User: The target is a PepSY domain-containing protein from Ferroplasmaceae.

Target sequence: MDIQNLKDVKNVCLQNIKDIYGENIQEFTINSIVNNGNTWDVSTEFNFEGYHYTVYISLNSDGEIIKFNQVGKTKIG

Starting binder: NNNPASRRELRRLRAELSGVREIIESLVDQFTDVYQALERVIAETGDSETEEALALKAILAFLENEFDYYLEPFNSLKRQIRRVEAQM

Modelled complex:
């Protein structure tokens, strides 16, 4: 159950990122997932259109974004 | 339900979502710039409570409030799109 819940959070997180940036998200990596009661706090990294991003996302129990902190954006190469 | 009214509503909702998304993208880029400036100030001074650090924290708080304002329509439009798509 917990593995399925964590897997669902990862998939929902990726889809929310695609909804903001675009479909071609590469090298998507989750560094941490923390349940803070009614929220899931997720630390992510990914590449999109020549940039490497570091984003902290909080999701509610319905899988909707409640916080989205883009803390890094670095040109690749 | 493959009717023209539903297709028109879906196009309208998607256009509105795209507009909100563009605003969100601008806000998250601004957040990065201010966040990284704050990190540099703290690293240089060793103090997260200097006047400059507090001013940057206030800008981050302002950007978070602006983001929150657009987050509700962003999530609402996604829900509306899913509802219309499910009826088609």
């Amino acid at each position: 159950m917990d593995i399925q819940n964590l897997k669902d959070v990862k998939n929902v997180c990726l889809q929310n990122i695609k909804d903001i940036y675009g479909e071609n998200i590469q090298e998507f990596t989750i560094n941490s997932i923390v349940n803070n009661g009614n929220t899931w706090d997720v630390s992510t990294e990914f590449n999109f259109e020549g940039y490497h991003y570091t984003v902290y996302i909080s999701l509610n129990s319905d899988g909707e974004i409640i916080k989205f902190n883009q803390v890094g954006k670095t040109k690749i190469g | 339900n493959n009717n023209p009214a539903s297709r028109r509503e879906l196009r309208r909702l998607r256009a509105e979502l795209s507009g909100v998304r563009e605003i969100i993208e601008s806000l998250v880029d601004q957040f990065t710039d201010v966040y990284q400036a704050l990190e540099r100030v703290i690293a240089e001074t060793g103090d997260s409570e200097t006047e400059e650090a507090l001013a940057l924290k206030a800008i981050l708080a302002f950007l978070e409030n602006e983001f929150d304002y657009y987050l509700e329509p962003f999530n609402s439009l996604k829900r509306q799109i899913r509802r219309v798509e499910a009826q088609m």

All structures and outcomes here are computed rather than measured, with each substitution judged by how a structure prediction model scores the interface. What does N75V do to the binder?

Reply: It ranks far lower than the start, which remains the current lead. N75, on helix 2, rests against target E64 and hydrogen-bonds to the backbone of target I65. The mutant cannot be placed confidently, possibly because valine's side chain cannot make that bond.

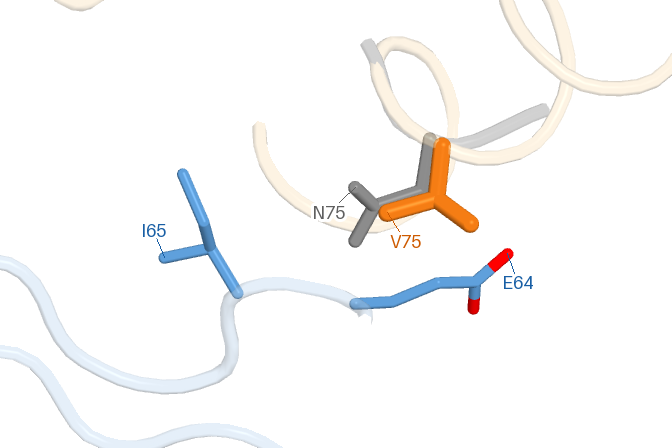
N75V is laid onto the earlier design's pose near target E64 and I65, with the old side chain gray, the new one orange and target residues blue. Dashes in these pictures mark polar contacts in a single prediction; the text follows the consensus of the predictions, so the two can differ.

User: What about F67Y?

Reply: The ranking hardly moves. On helix 2, F67 contacts target I65 and F68. Tyrosine loses I65 but hydrogen-bonds to target N69 and the F68 backbone. Binder E72 also approaches the like-charged target E64, so gains and costs may cancel.

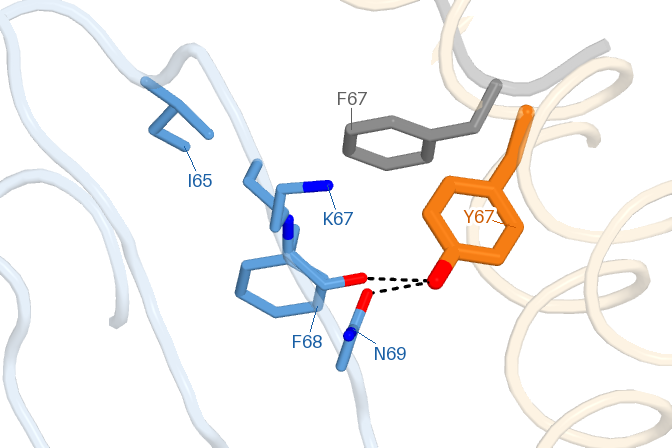
F67Y is shown with target I65, K67, F68 and N69.

User: And Y35F?

Reply: It is computed to be neutral. Either ring on helix 1 lies against target V71, suggesting that the hydroxyl is dispensable.

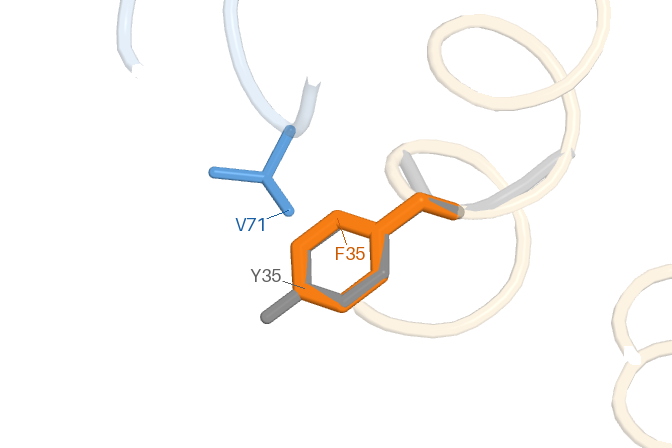
Y35F is shown beside target V71.

User: How does F31N fare?

Reply: It is predicted to impair binding. F31, on helix 1, presses against target N69, which asparagine only grazes, and binder F67 loses contact with target I65. The smaller side chain probably covers too little surface.

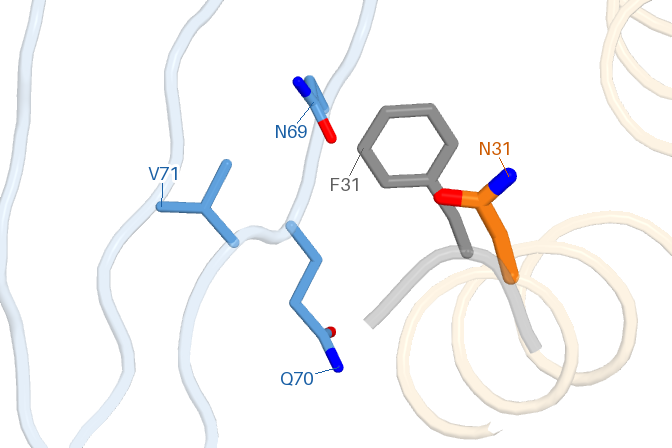
F31N appears with target N69, Q70 and V71.

User: What happens with E25D?

Reply: This mutant is far inferior by the score. E25, on helix 1, only brushes target I20 and Y21, yet aspartate leaves no reliable placement. Those light contacts do not explain so large a drop.

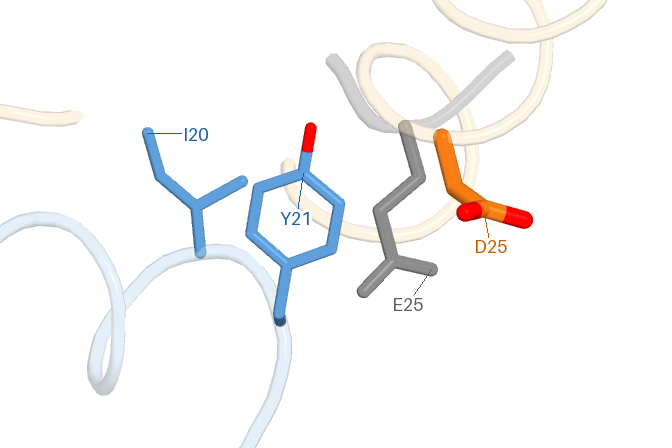
E25D is drawn with target I20 and Y21.

User: Does R82N matter?

Reply: It ranks level with the current lead. R82, on helix 2, just reaches target E64, and asparagine has no stable partner, so that contact seems marginal.

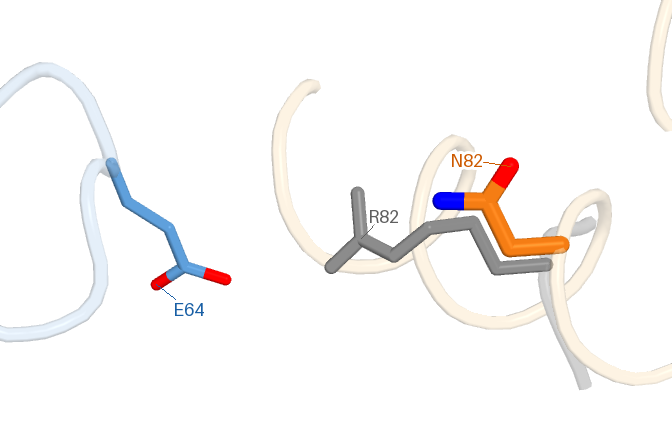
R82N is shown near target E64.

User: What does F31L do?

Reply: It is expected to reduce affinity sharply. Phenylalanine lies against target N69, whereas the leucine mutant has no dependable docking position. Hydrophobicity alone is apparently insufficient here.

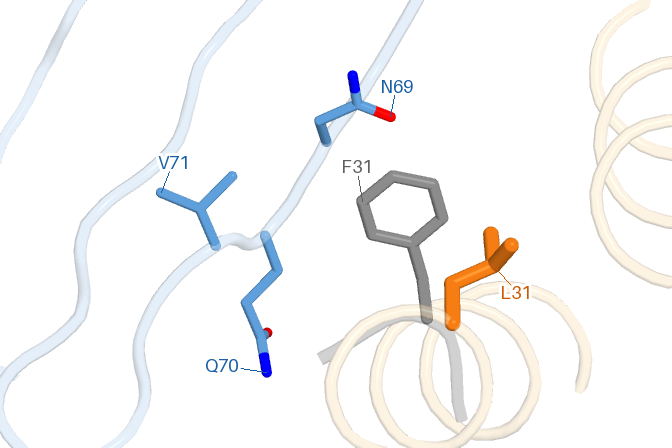
F31L is drawn with target N69, Q70 and V71.

User: And F31V?

Reply: It ranks far lower, with an uncertain placement on the target. All three replacements do worse than phenylalanine, suggesting that a broad, flat ring suits the surface at target N69. Asparagine's flat amide might explain its milder penalty.

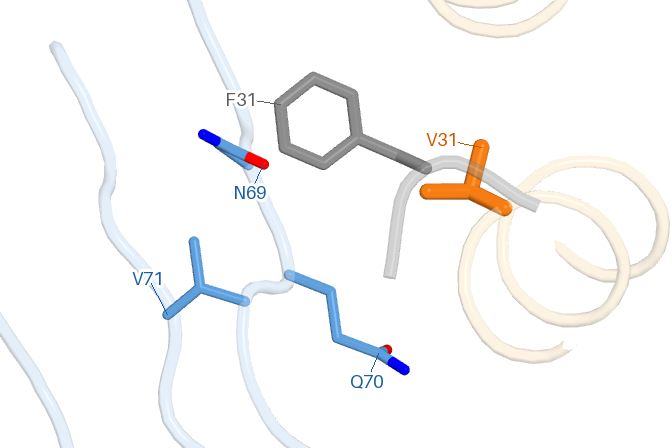
F31V is shown with target N69, Q70 and V71.

User: How does L71F compare?

Reply: Predicted binding is essentially unchanged. L71, on helix 2, touches target I65 and I66, and phenylalanine also reaches K67 and F68. However, binder F67 loses target I65 and F68, so the larger ring may simply take over its neighbor's role.

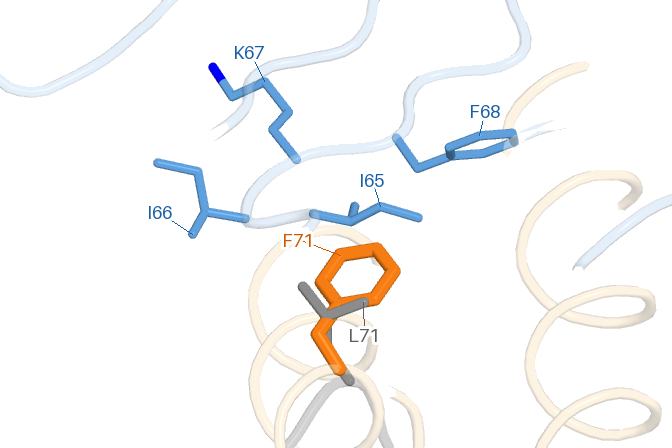
L71F appears with target I65, I66, K67 and F68.

User: What about F74K?

Reply: It is computed to be strongly unfavorable. F74, on helix 2, covers D19 and I20 of the target's helix, and the lysine mutant cannot be docked with confidence. A flexible, charged side chain is probably a poor substitute for a ring against isoleucine.

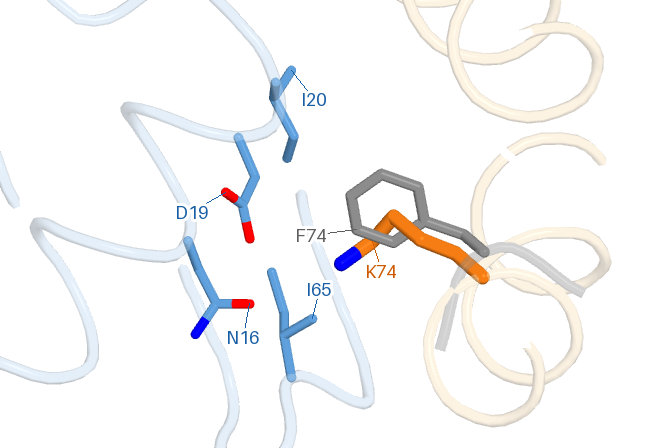
F74K is shown with target N16, D19, I20 and I65.

User: And E25L?

Reply: E25L is predicted to improve binding, and this mutant becomes the current lead. Where glutamate only skims target I20 and Y21, leucine settles against both. Together with the aspartate result, this suggests that the patch prefers a nonpolar partner to a carboxylate, which is costly to remove from water.

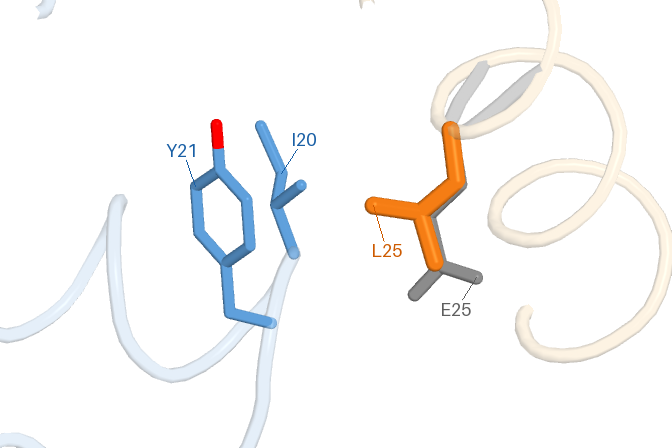
E25L appears beside target I20 and Y21.

User: What does E64L do on the binder?

Reply: It ranks about the same as the current lead. Binder E64, on helix 2, hydrogen-bonds to target N69, which leucine scarcely reaches. Meanwhile, binder F31 gains contact with target Q70, and binder I24 loses target I20. These shifts may balance out.

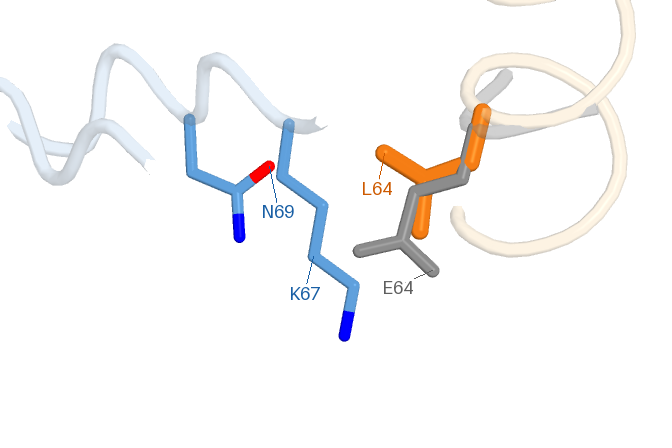
Binder E64L is drawn with target K67 and N69.

User: How about K78R?

Reply: No real change in affinity is expected. Both side chains, on helix 2, hydrogen-bond to target N16 and lie against target D19 in a salt bridge. Elsewhere, binder R82 gains a salt bridge to target E64, while binder I24 loses target I20 and binder E64 loses its hydrogen bond to target N69.

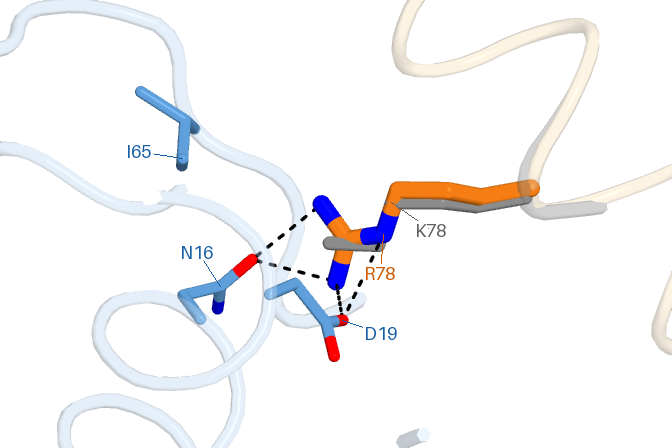
K78R is shown with target N16, D19 and I65.

User: What is the effect of R21W?

Reply: By the score, it is markedly inferior. In the current lead, R21 on helix 1 leans on target I20 and hydrogen-bonds to the backbones of target I20 and Y21. Tryptophan keeps only the bond to I20. Binder L25 also loses its packing against target I20, as does binder R79 against target E64. The rigid ring probably cannot match arginine's several hydrogen-bond donors and may disturb the surrounding fit.

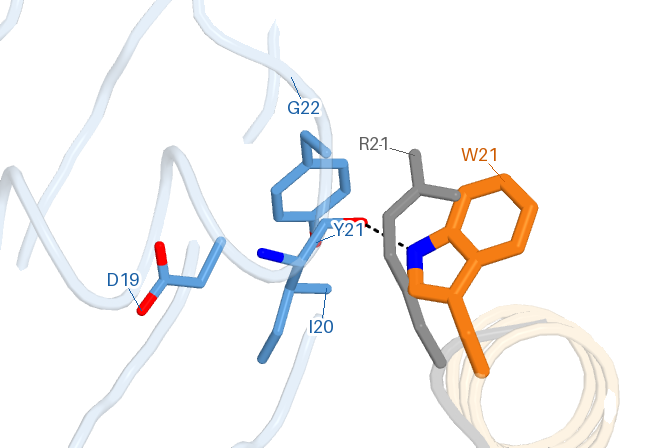
R21W appears with target D19, I20, Y21 and G22.

User: And E49N?

Reply: The computed effect is negligible. This position lies in a binder loop, where neither side chain makes a lasting contact with the target.

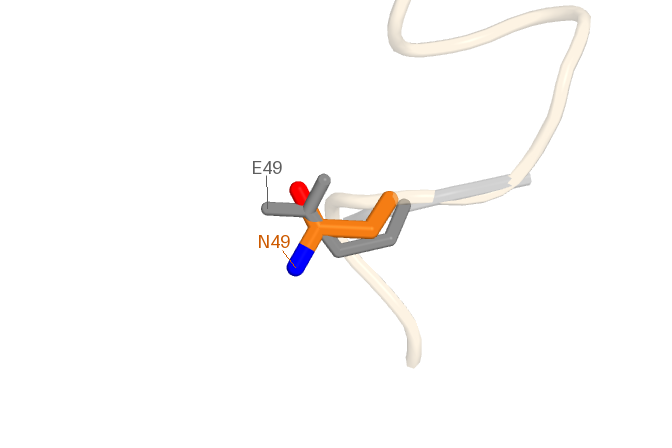
E49N is shown with no target residue close enough to draw.

User: What happens with D29S?

Reply: It roughly ties with the current lead. D29, on helix 1, hydrogen-bonds to target Q70 and forms a salt bridge with target K73, and serine keeps neither interaction. They may be worth little because water competes for the same polar groups.

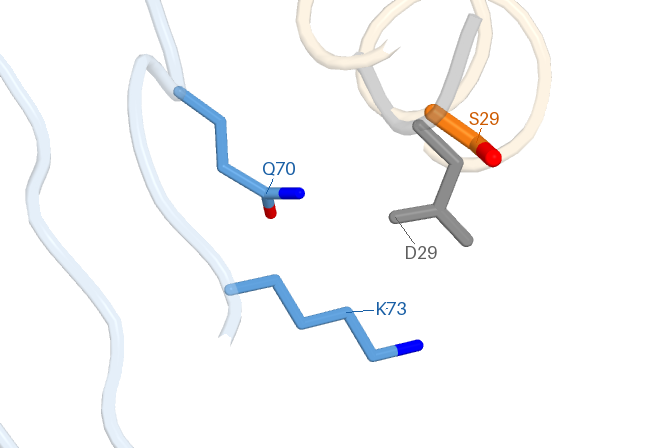
D29S is drawn with target Q70 and K73.

User: How does Y35I do?

Reply: It is predicted to impair binding severely. Tyrosine rests on target V71, but isoleucine finds no consistent contact. Binder I24 also loses target I20, and binder E64 loses its hydrogen bond to target N69. Since phenylalanine is tolerated in the starting design, the reach and flat face of a ring seem to matter.

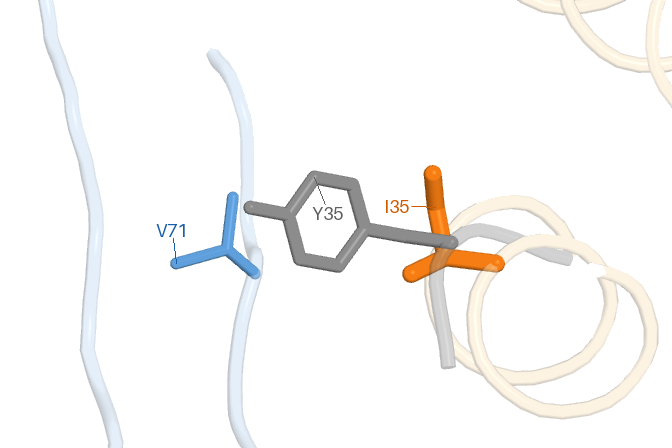
Y35I is shown near target V71.

User: What about E51P?

Reply: Its rank is about unchanged. Neither residue engages the target steadily. Proline often disrupts helices, but this position is near the beginning of helix 2, where it is probably easier to accommodate.

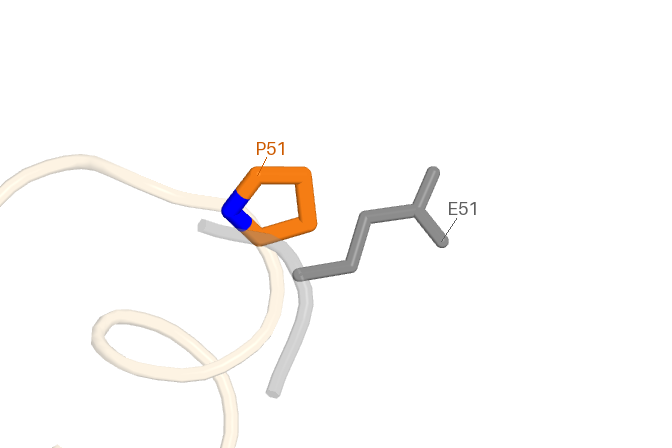
E51P appears with no target residue near enough to draw.

User: And F67I?

Reply: This substitution is expected to enhance affinity, and it joins E25L in the current lead. Phenylalanine sits against target F68, which isoleucine touches only lightly. However, binder E64 and D68 now pack against target K67, and that glutamate gains a salt bridge to it. Binder I24 and R79 lose their packing against target I20 and E64, respectively. Removing the ring may let the acidic residues approach the target lysine, which would also fit the lack of benefit from tyrosine.

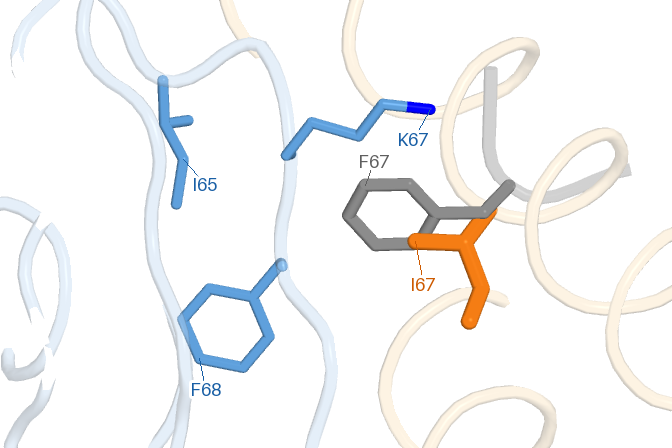
F67I is shown with target I65, K67 and F68.

User: Which design ranks highest overall?

Reply: The binder carrying E25L and F67I, which ranks far higher than the start and has a confidently predicted interface.

Final binder: NNNPASRRELRRLRAELSGVREIILSLVDQFTDVYQALERVIAETGDSETEEALALKAILAFLENEIDYYLEPFNSLKRQIRRVEAQM

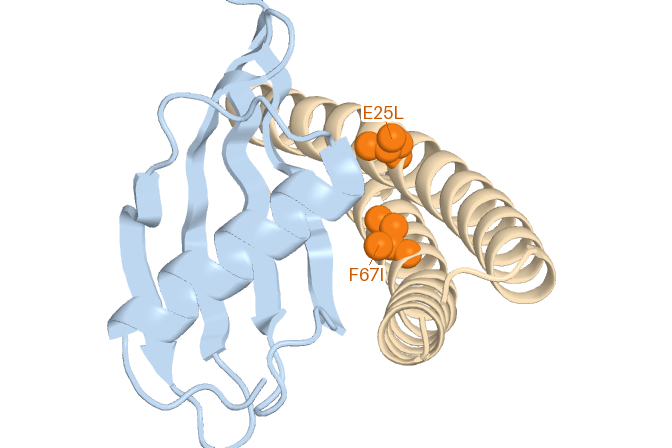
The whole final complex shows the target in pale blue and the binder in pale orange, with side chains that differ from the start as orange spheres.

User: What does this target want from a binder?

Reply: The predictions favor nonpolar cover for the target's helix, with binder L25 against I20 and Y21, and binder F74 against D19 and I20. Along the target's strand they favor aromatic rings, with phenylalanine at binder position 31 over N69 and Q70, and tyrosine or phenylalanine at 35 over V71. They also favor keeping binder R21 and N75, which hydrogen-bond to the target's backbone.

At binder position 67, isoleucine is preferred to a ring, apparently helping binder E64 and D68 meet target K67. There is more freedom at binder position 71, which accepts leucine or phenylalanine, and at 78, where lysine or arginine pairs with target D19. The substitutions tried at binder positions 29, 49, 51 and 82 make little difference.

In the binder, the predictions argue against aspartate at 25, lysine at 74, tryptophan at 21, valine at 75, and giving up the ring at either 31 or 35.